Mutating a nanobody against a lipoyl-binding domain

The site on this lipoyl-binding domain-containing protein from Burkholderiales posed a mixed chemical problem. It consisted mostly of loops, with aliphatic side chains interspersed among aspartates and exposed backbone. A binder had to cover the nonpolar patches without leaving the neighboring polar groups stripped of partners.

Target sequence: MSQEIEIRTDTAGTLLKIVAAPDALMSAGDDIAIMESMKMEIPLQAPAAGFIAEFFFEEGALLEEDAVLARFVLS

Starting nanobody (VHH): QVQLQESGGGLVQAGGSLRLSCVASGRSISDDSGVWFRQAPGKERKFVAAIRDDITRYAESVKGRFTISRDNAKNTVHLQMNSLKPEDTAVYYCHSHERNTIYSYWGKGTQVTVSS

Modelled complex:
């Protein structure tokens, strides 16, 4: 049975770019998305092997700290 | 210019087998996340199978019948489809996602038709 987790933002910021392709397998450390916070581009990375099942926001969205960005299925 | 070319589709009777191939040109896809999708007439495109670093994932509807594999020497991803059913009828698309980039590549699709 696959385990699912939430991919959450570390800080408030703008969702600048979605990098991960849904359903494509990822390795730990692969970029999911790029956030812009405090004028810095900060990658949000896969915590483990798995894939993105669903993104909850679109590029350009303003996200608060600890927002749920995506549903991630562990491999 | 990067191109993905699917082949191996066709007409087959239920219970039969087909082997799809997706050959990439213009760059190596050995480090990419490879995916097969399919789209039946009038329906949305759906996930079939994925491969990366010898790890594989399958849609529940094809598990045990389909096998995805990769031949890096030939820059090719395969989908072996066994025990085919009429509901497997669709255009099958190859997709390759370049690691750590926004770049994804799609093939033009190959028709698979499974008759009763």
């Amino acid at each position: 049975m696959s385990q699912e987790i939430e991919i959450r933002t570390d800080t408030a910021g703008t969702l600048l770019k979605i990098v991960a392709a849904p359903d494509a397998l990822m390795s730990a450390g692969d970029d999911i998305a790029i956030m812009e916070s405090m004028k810095m581009e900060i990658p949000l990375q896969a915590p483990a092997a798995g894939f993105i099942a669903e993104f909850f926001f679109e590029e350009g969205a303003l996200l608060e700290e600890d927002a749920v960005l995506a549903r991630f299925v562990l491999s | 210019q990067v191109q993905l070319q699917e082949s191996g589709g066709g007409l087959v009777q239920a219970g039969g087998s087909l082997r799809l191939s997706c050959v990439a040109s213009g760059r190596s896809i050995s480090d990419d996340s490879g995916v097969w999708f399919r789209q039946a007439p009038g329906k949305e495109r759906k996930f079939v199978a994925a491969i990366r670093d010898d790890i594989t994932r399958y849609a529940e509807s094809v598990k045990g019948r389909f096998t995805i594999s990769r031949d890096n020497a030939k820059n090719t991803v395969h989908l072996q489809m066994n025990s085919l059913k009429p509901e497997d009828t669709a255009v099958y698309y190859c997709h390759s996602h370049e690691r750590n980039t926004i770049y994804s590549y799609w093939g033009k699709g190959t028709q698979v038709t499974v008759s009763s």

Numbering is sequential along each chain and follows no antibody scheme. All structures and outcomes here came from computational prediction, not from an assay.

In the starting model, which was the first running best, binder R57 and R99 formed salt bridges with target D23 and D30, respectively. Binder S33, H97 and N100 hydrogen-bonded to the target backbone at L25, V19 and D31, in that order. Framework residues F37 and F47 lay against target D23.

1. The S33A+R57N variant was compared with the running best, and its predicted binding was judged far worse. No reliable pose emerged. Binder S33 had touched target A24 besides bonding to the L25 backbone. Binder R57 had engaged both the charge and the backbone of target D23 while resting on L25 and F51. Alanine lacks the hydroxyl and asparagine lacks the charge and reach, so either mutation could have been responsible.

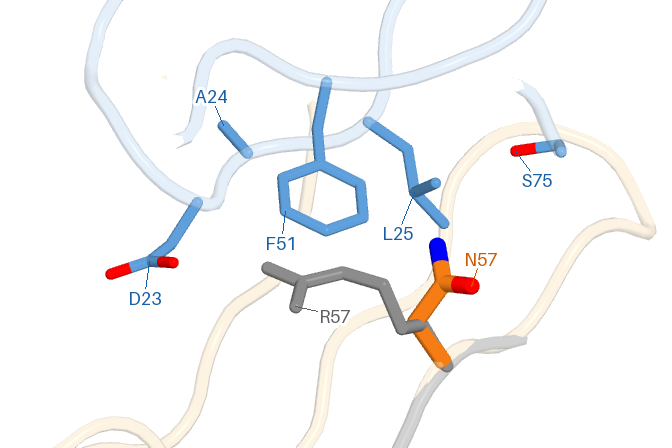
R57N near target D23, L25 and F51, with the variant overlaid on the earlier pose (old side chain gray, new one orange, target residues blue). Only one of the repeated predictions is pictured each time, with dashes for its possible hydrogen bonds; some don't hold up in repeat predictions, and the text doesn't count them.

2. With R52L, predicted target binding was greatly enhanced. In CDR2, the arginine had touched target L25, bonded to its backbone and formed a salt bridge with D30. Leucine gave up both polar interactions and settled against L25, M26 and S27. Binder S33 also lost contact with target A24, and binder I102 with V19. A compact nonpolar group apparently suited this spot better than a charge, and R52L was carried forward.

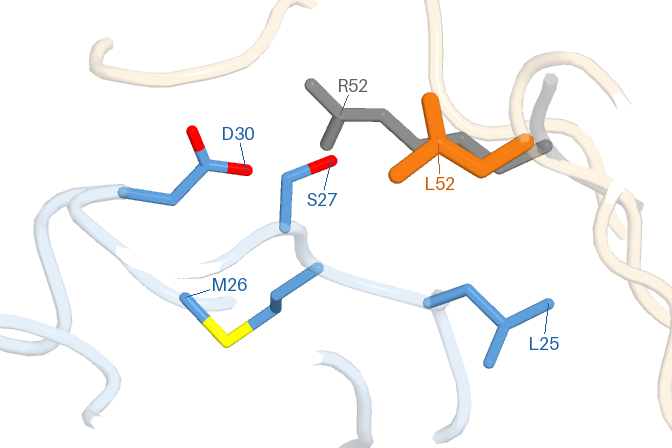
R52L beside target L25, M26, S27 and D30.

3. The binder bearing S33G+I55M was predicted to engage the target much less tightly than the running best. Glycine made no lasting contact where serine had bonded to the target L25 backbone, and binder residue 55 moved from L25 to A49. Binder F37 left target D23, while R99 gained a hydrogen bond to target S27 and I102 regained V19. This variant alone could not separate the two mutations.

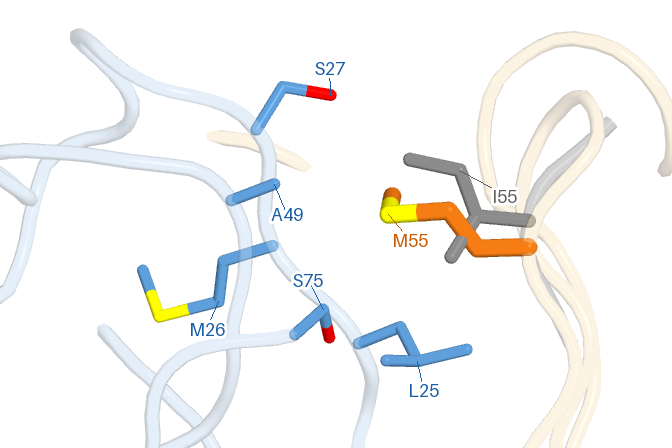
I55M with target L25, M26, S27 and A49.

4. The N100H variant was judged far worse in predicted binding. Its pose was uncertain. The CDR3 asparagine had hydrogen-bonded to the target D31 backbone, and a bulkier, rigid imidazole probably could not reproduce that geometry.

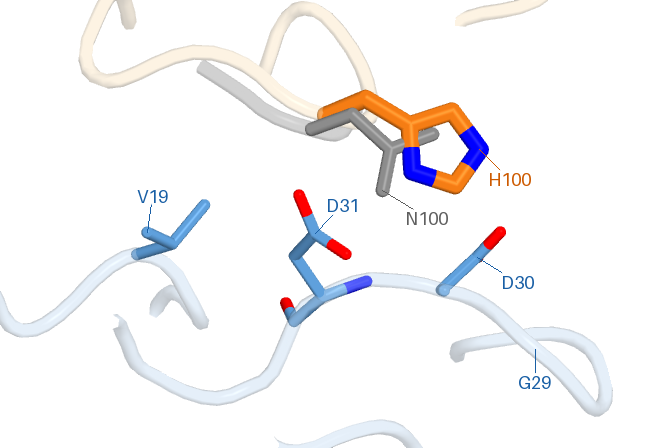
N100H overlaid on the earlier pose, near target V19, D30 and D31.

5. With S104L, modelled binding was sharply diminished. The complex could not be placed with confidence. The CDR3 serine had only grazed target A21, so the contacts did not explain a loss this large.

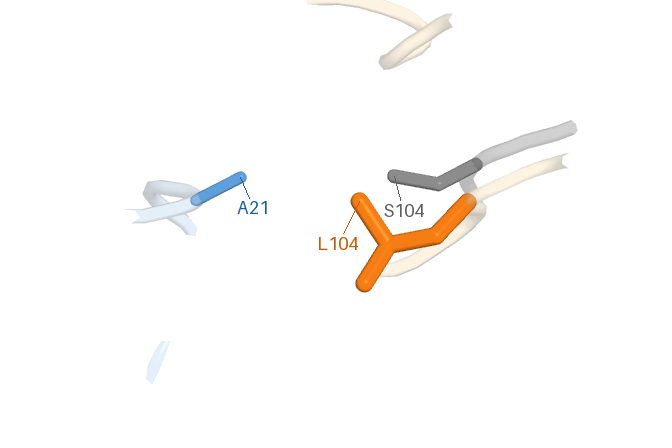
S104L and target A21.

6. The binder bearing S33T was expected to bind far less tightly than the running best. It yielded no dependable pose. Threonine retains a hydroxyl, but its added methyl may have crowded this CDR1 position or turned the hydroxyl away from the target L25 backbone.

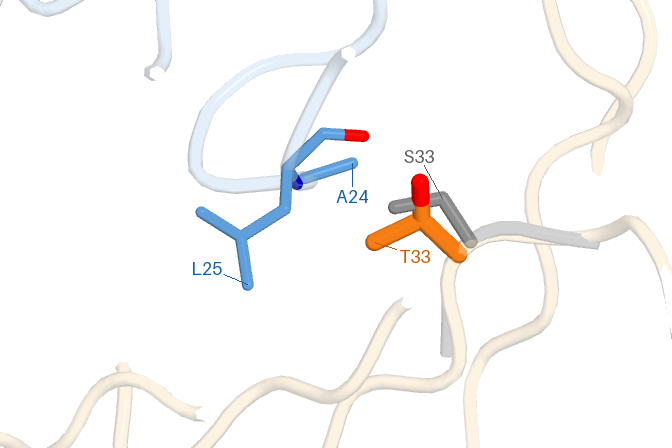
S33T overlaid on the earlier pose, beside target A24 and L25.

7. The I55M variant was assessed against the running best, and its predicted binding was judged better. Isoleucine had rested on target L25, whereas the longer, unbranched methionine reached A49. Binder H97 lost its contact with target A20. The extra reach from CDR2 plausibly helped, and I55M was kept. This result also pointed to S33G as the damaging mutation in variant 3.

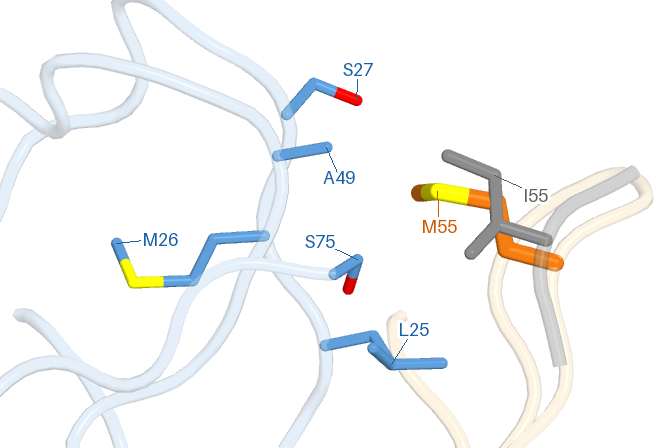
I55M among target L25, M26, S27 and A49.

8. With L52P, predicted binding fell steeply. No credible pose was found. Leucine had covered target L25 and M26, and proline probably both shortened that reach and constrained the CDR2 backbone.

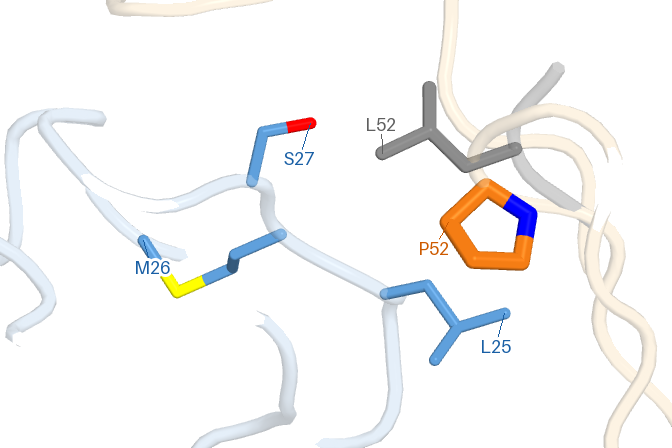
L52P overlaid on the earlier pose, near target L25, M26 and S27.

9. The binder bearing M55R+H95F was predicted to engage the target more tightly than the running best. Arginine kept methionine's contact with target A49 and added hydrogen bonds to S75 and the M26 backbone, as a long stem with a polar tip can. In CDR3, phenylalanine packed against target A21, which histidine had only brushed. Both mutations were carried forward, though their separate contributions were unknown.

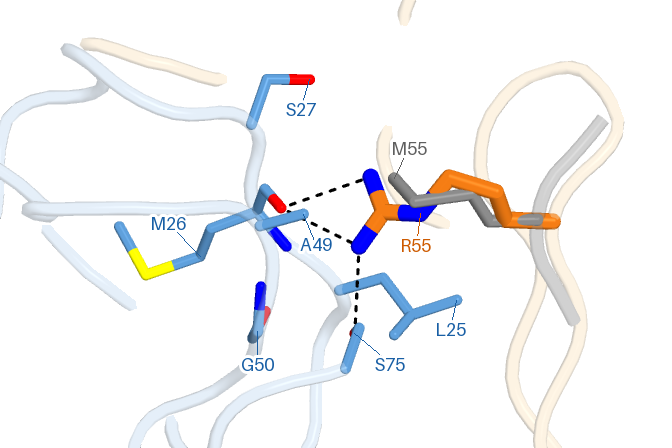
M55R with target M26, A49 and S75.

10. The I51P+N100K variant was judged far worse in predicted binding. Its placement on the target was unresolved. Binder I51 had had little contact with target L25, but proline could have distorted CDR2. Lysine may have been too long to keep the bond from binder N100 to the D31 backbone, despite the acidic surroundings. Neither explanation was isolated.

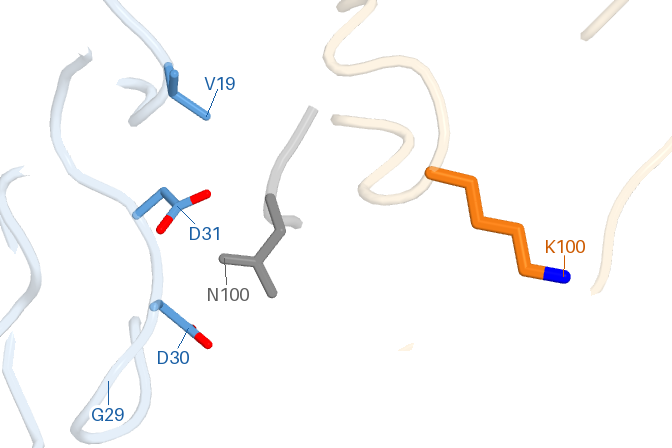
N100K overlaid on the earlier pose, near target G29, D30 and D31.

11. With R55L+T101S, computed binding was diminished. Leucine lost arginine's hydrogen bonds to target M26 and S75 and only skimmed L25, M26 and A49. Binder residue 101 remained at the fringe of target V19. The contacts made position 55 the likelier cause, although the mutations were not tried separately.

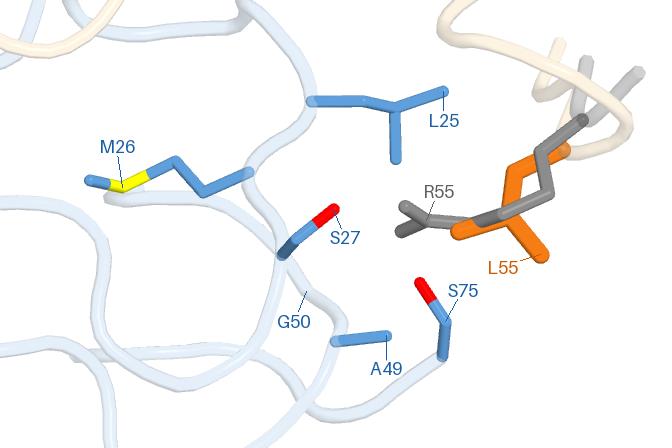
R55L near target L25, M26, A49 and S75.

12. The binder bearing S33H+T101E was predicted to bind much less tightly than the running best. Histidine kept the bond to the target L25 backbone and added contact with A24, while glutamate, like threonine, scarcely met V19. Binder R99 gained a bond to target S27, but F37 came away from D23. The larger ring may have shifted the binder, or the added negative charge may have been unwelcome at an acidic site.

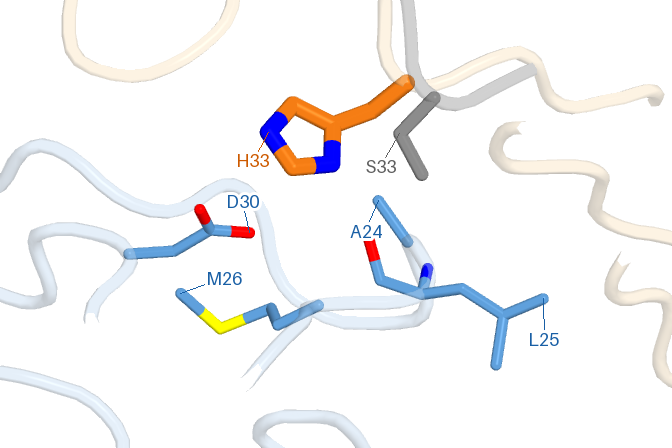
S33H beside target A24, L25, M26 and D30.

13. The I51L variant was compared with the running best, and its predicted binding was judged worse. Both isomers made only glancing contact with target L25. Binder R55 lost its packing against target A49, although it and R99 each gained a hydrogen bond to S27. The effect was probably indirect, through the shape of CDR2.

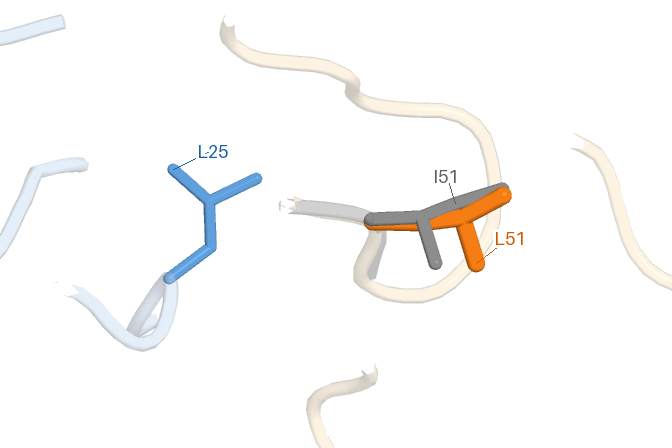
I51L and target L25.

14. With R55A, predicted binding was greatly diminished. The model gave no trustworthy pose. A methyl group could hardly span the distance to target A49 or replace the bonds to M26 and S75, which suggested that this position needed a long side chain.

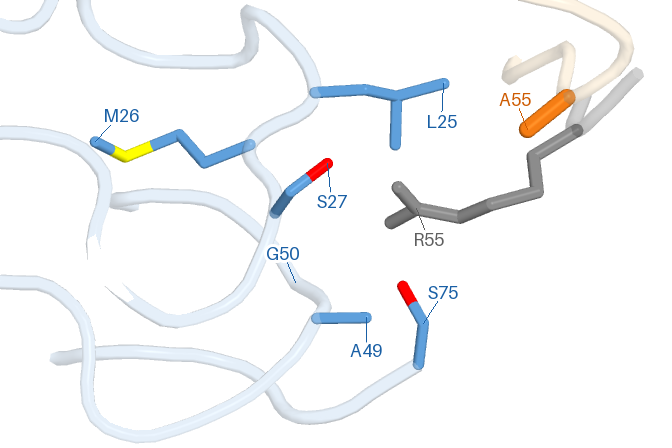
R55A overlaid on the earlier pose, near target M26, A49 and S75.

15. The binder bearing L52F was expected to engage the target far less tightly than the running best. No well-defined complex resulted. Phenylalanine is also nonpolar, but its broad, rigid ring probably fitted poorly where leucine had met target L25 and M26.

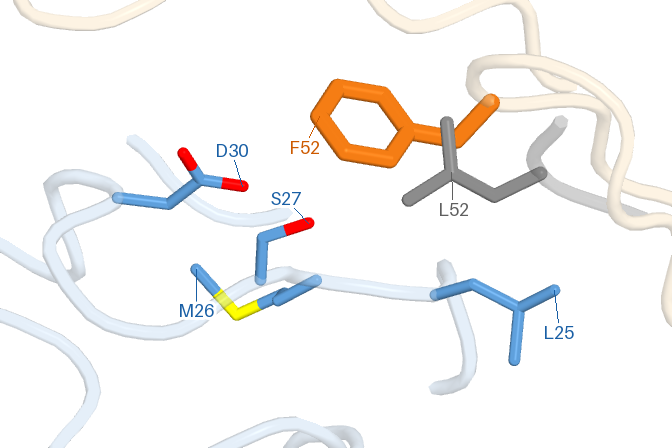
L52F with target L25, M26, S27 and D30.

16. The R99H variant was judged far worse in predicted binding. Histidine touched and hydrogen-bonded to target D30, but the CDR3 arginine's salt bridge was gone. Binder R55 also lost its contacts with target A49 and S75. A shorter, mostly neutral side chain seemed a poor substitute, especially since R52L had already removed the other salt bridge to D30.

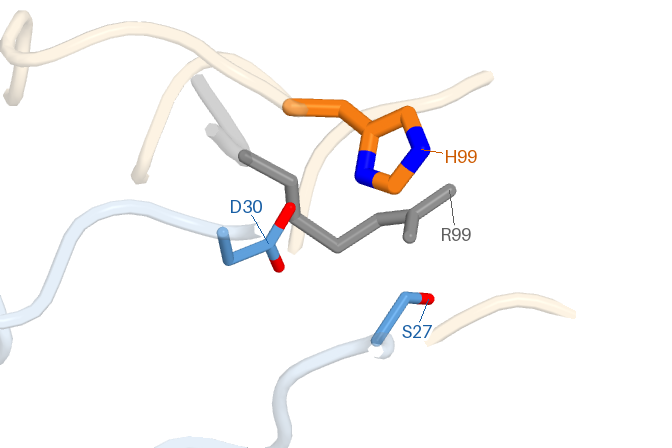
R99H near target S27 and D30, with the old binder overlaid on the new pose.

17. With I102H+S104N, modelled binding was reduced. Histidine kept isoleucine's contact with target V19 and also touched and hydrogen-bonded to D31, but binder N100 lost its bond to the D31 backbone. Binder residue 104 stayed marginal to target A21. The exchange at D31 may have been unfavorable, though a contribution from S104N could not be excluded.

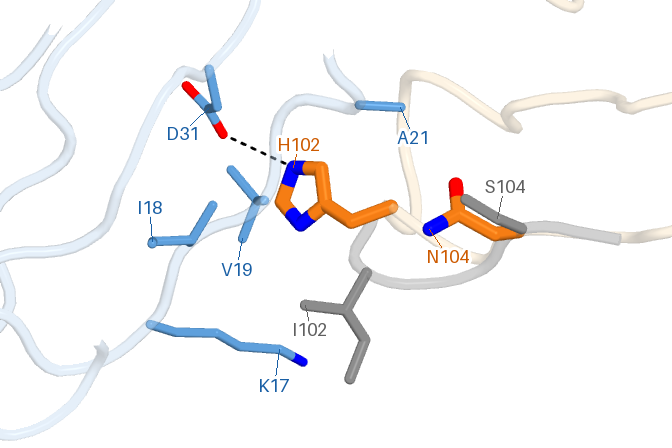
I102H+S104N near target V19, A21 and D31.

18. The binder bearing F95L was predicted to bind far less tightly than the running best. Its pose could not be established. Phenylalanine had lain against target A21, and the smaller leucine may have left a gap there or supported CDR3 less well.

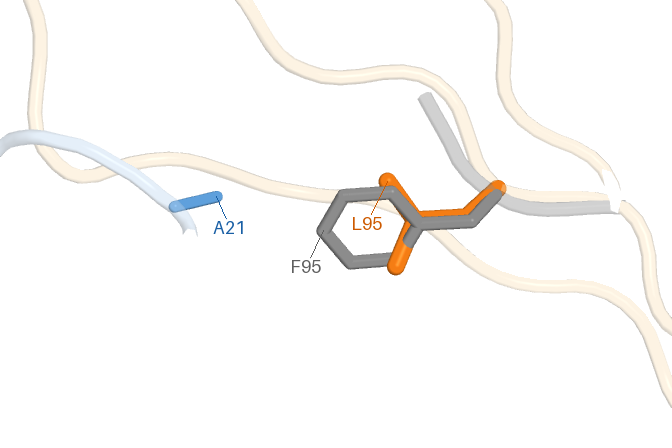
F95L overlaid on the earlier pose, beside target A21.

The best design overall was variant 9, carrying R52L+I55R+H95F relative to the start. Its interface was modelled with confidence, and its predicted binding was far better than that of the starting nanobody.

Final sequence: QVQLQESGGGLVQAGGSLRLSCVASGRSISDDSGVWFRQAPGKERKFVAAILDDRTRYAESVKGRFTISRDNAKNTVHLQMNSLKPEDTAVYYCFSHERNTIYSYWGKGTQVTVSS

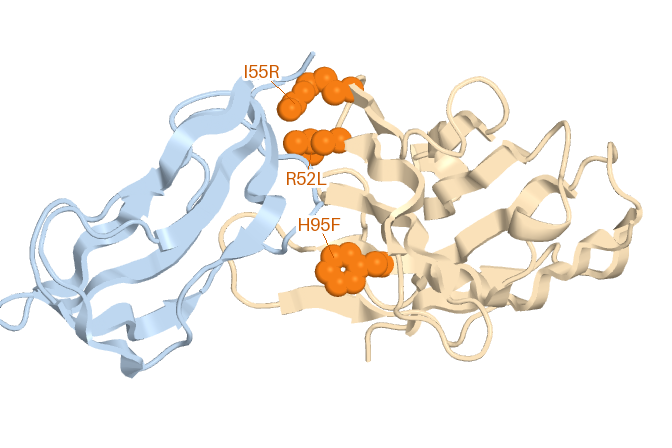
The final complex, with the target pale blue, the binder pale orange and the side chains that differ from the start as orange spheres.

The predictions favored closely fitted nonpolar contacts surrounded by well-placed polar ones. At binder position 52 they preferred leucine against target L25 and M26, over arginine, proline or phenylalanine. At 55 they preferred a long side chain reaching A49, with arginine also bonding to M26 and S75. At 95 they favored an aromatic ring over A21.

The favored design also kept binder R57 and R99 paired with target D23 and D30, although R57 was never mutated alone. Every variant that replaced the small polar S33 or N100, each bonded to the target backbone, fared far worse in the models. Binder V35, F37, F47, A50 and H97 lined the interface but went untested, and I102 lay against target V19.

The predictions argued against proline in CDR2, shortening residue 55 and removing the charge at 99. They also discouraged treating I51 and S104 as free positions merely because they made little contact. Extra hydrogen bonds were no guarantee of better predicted binding when established contacts were lost alongside them.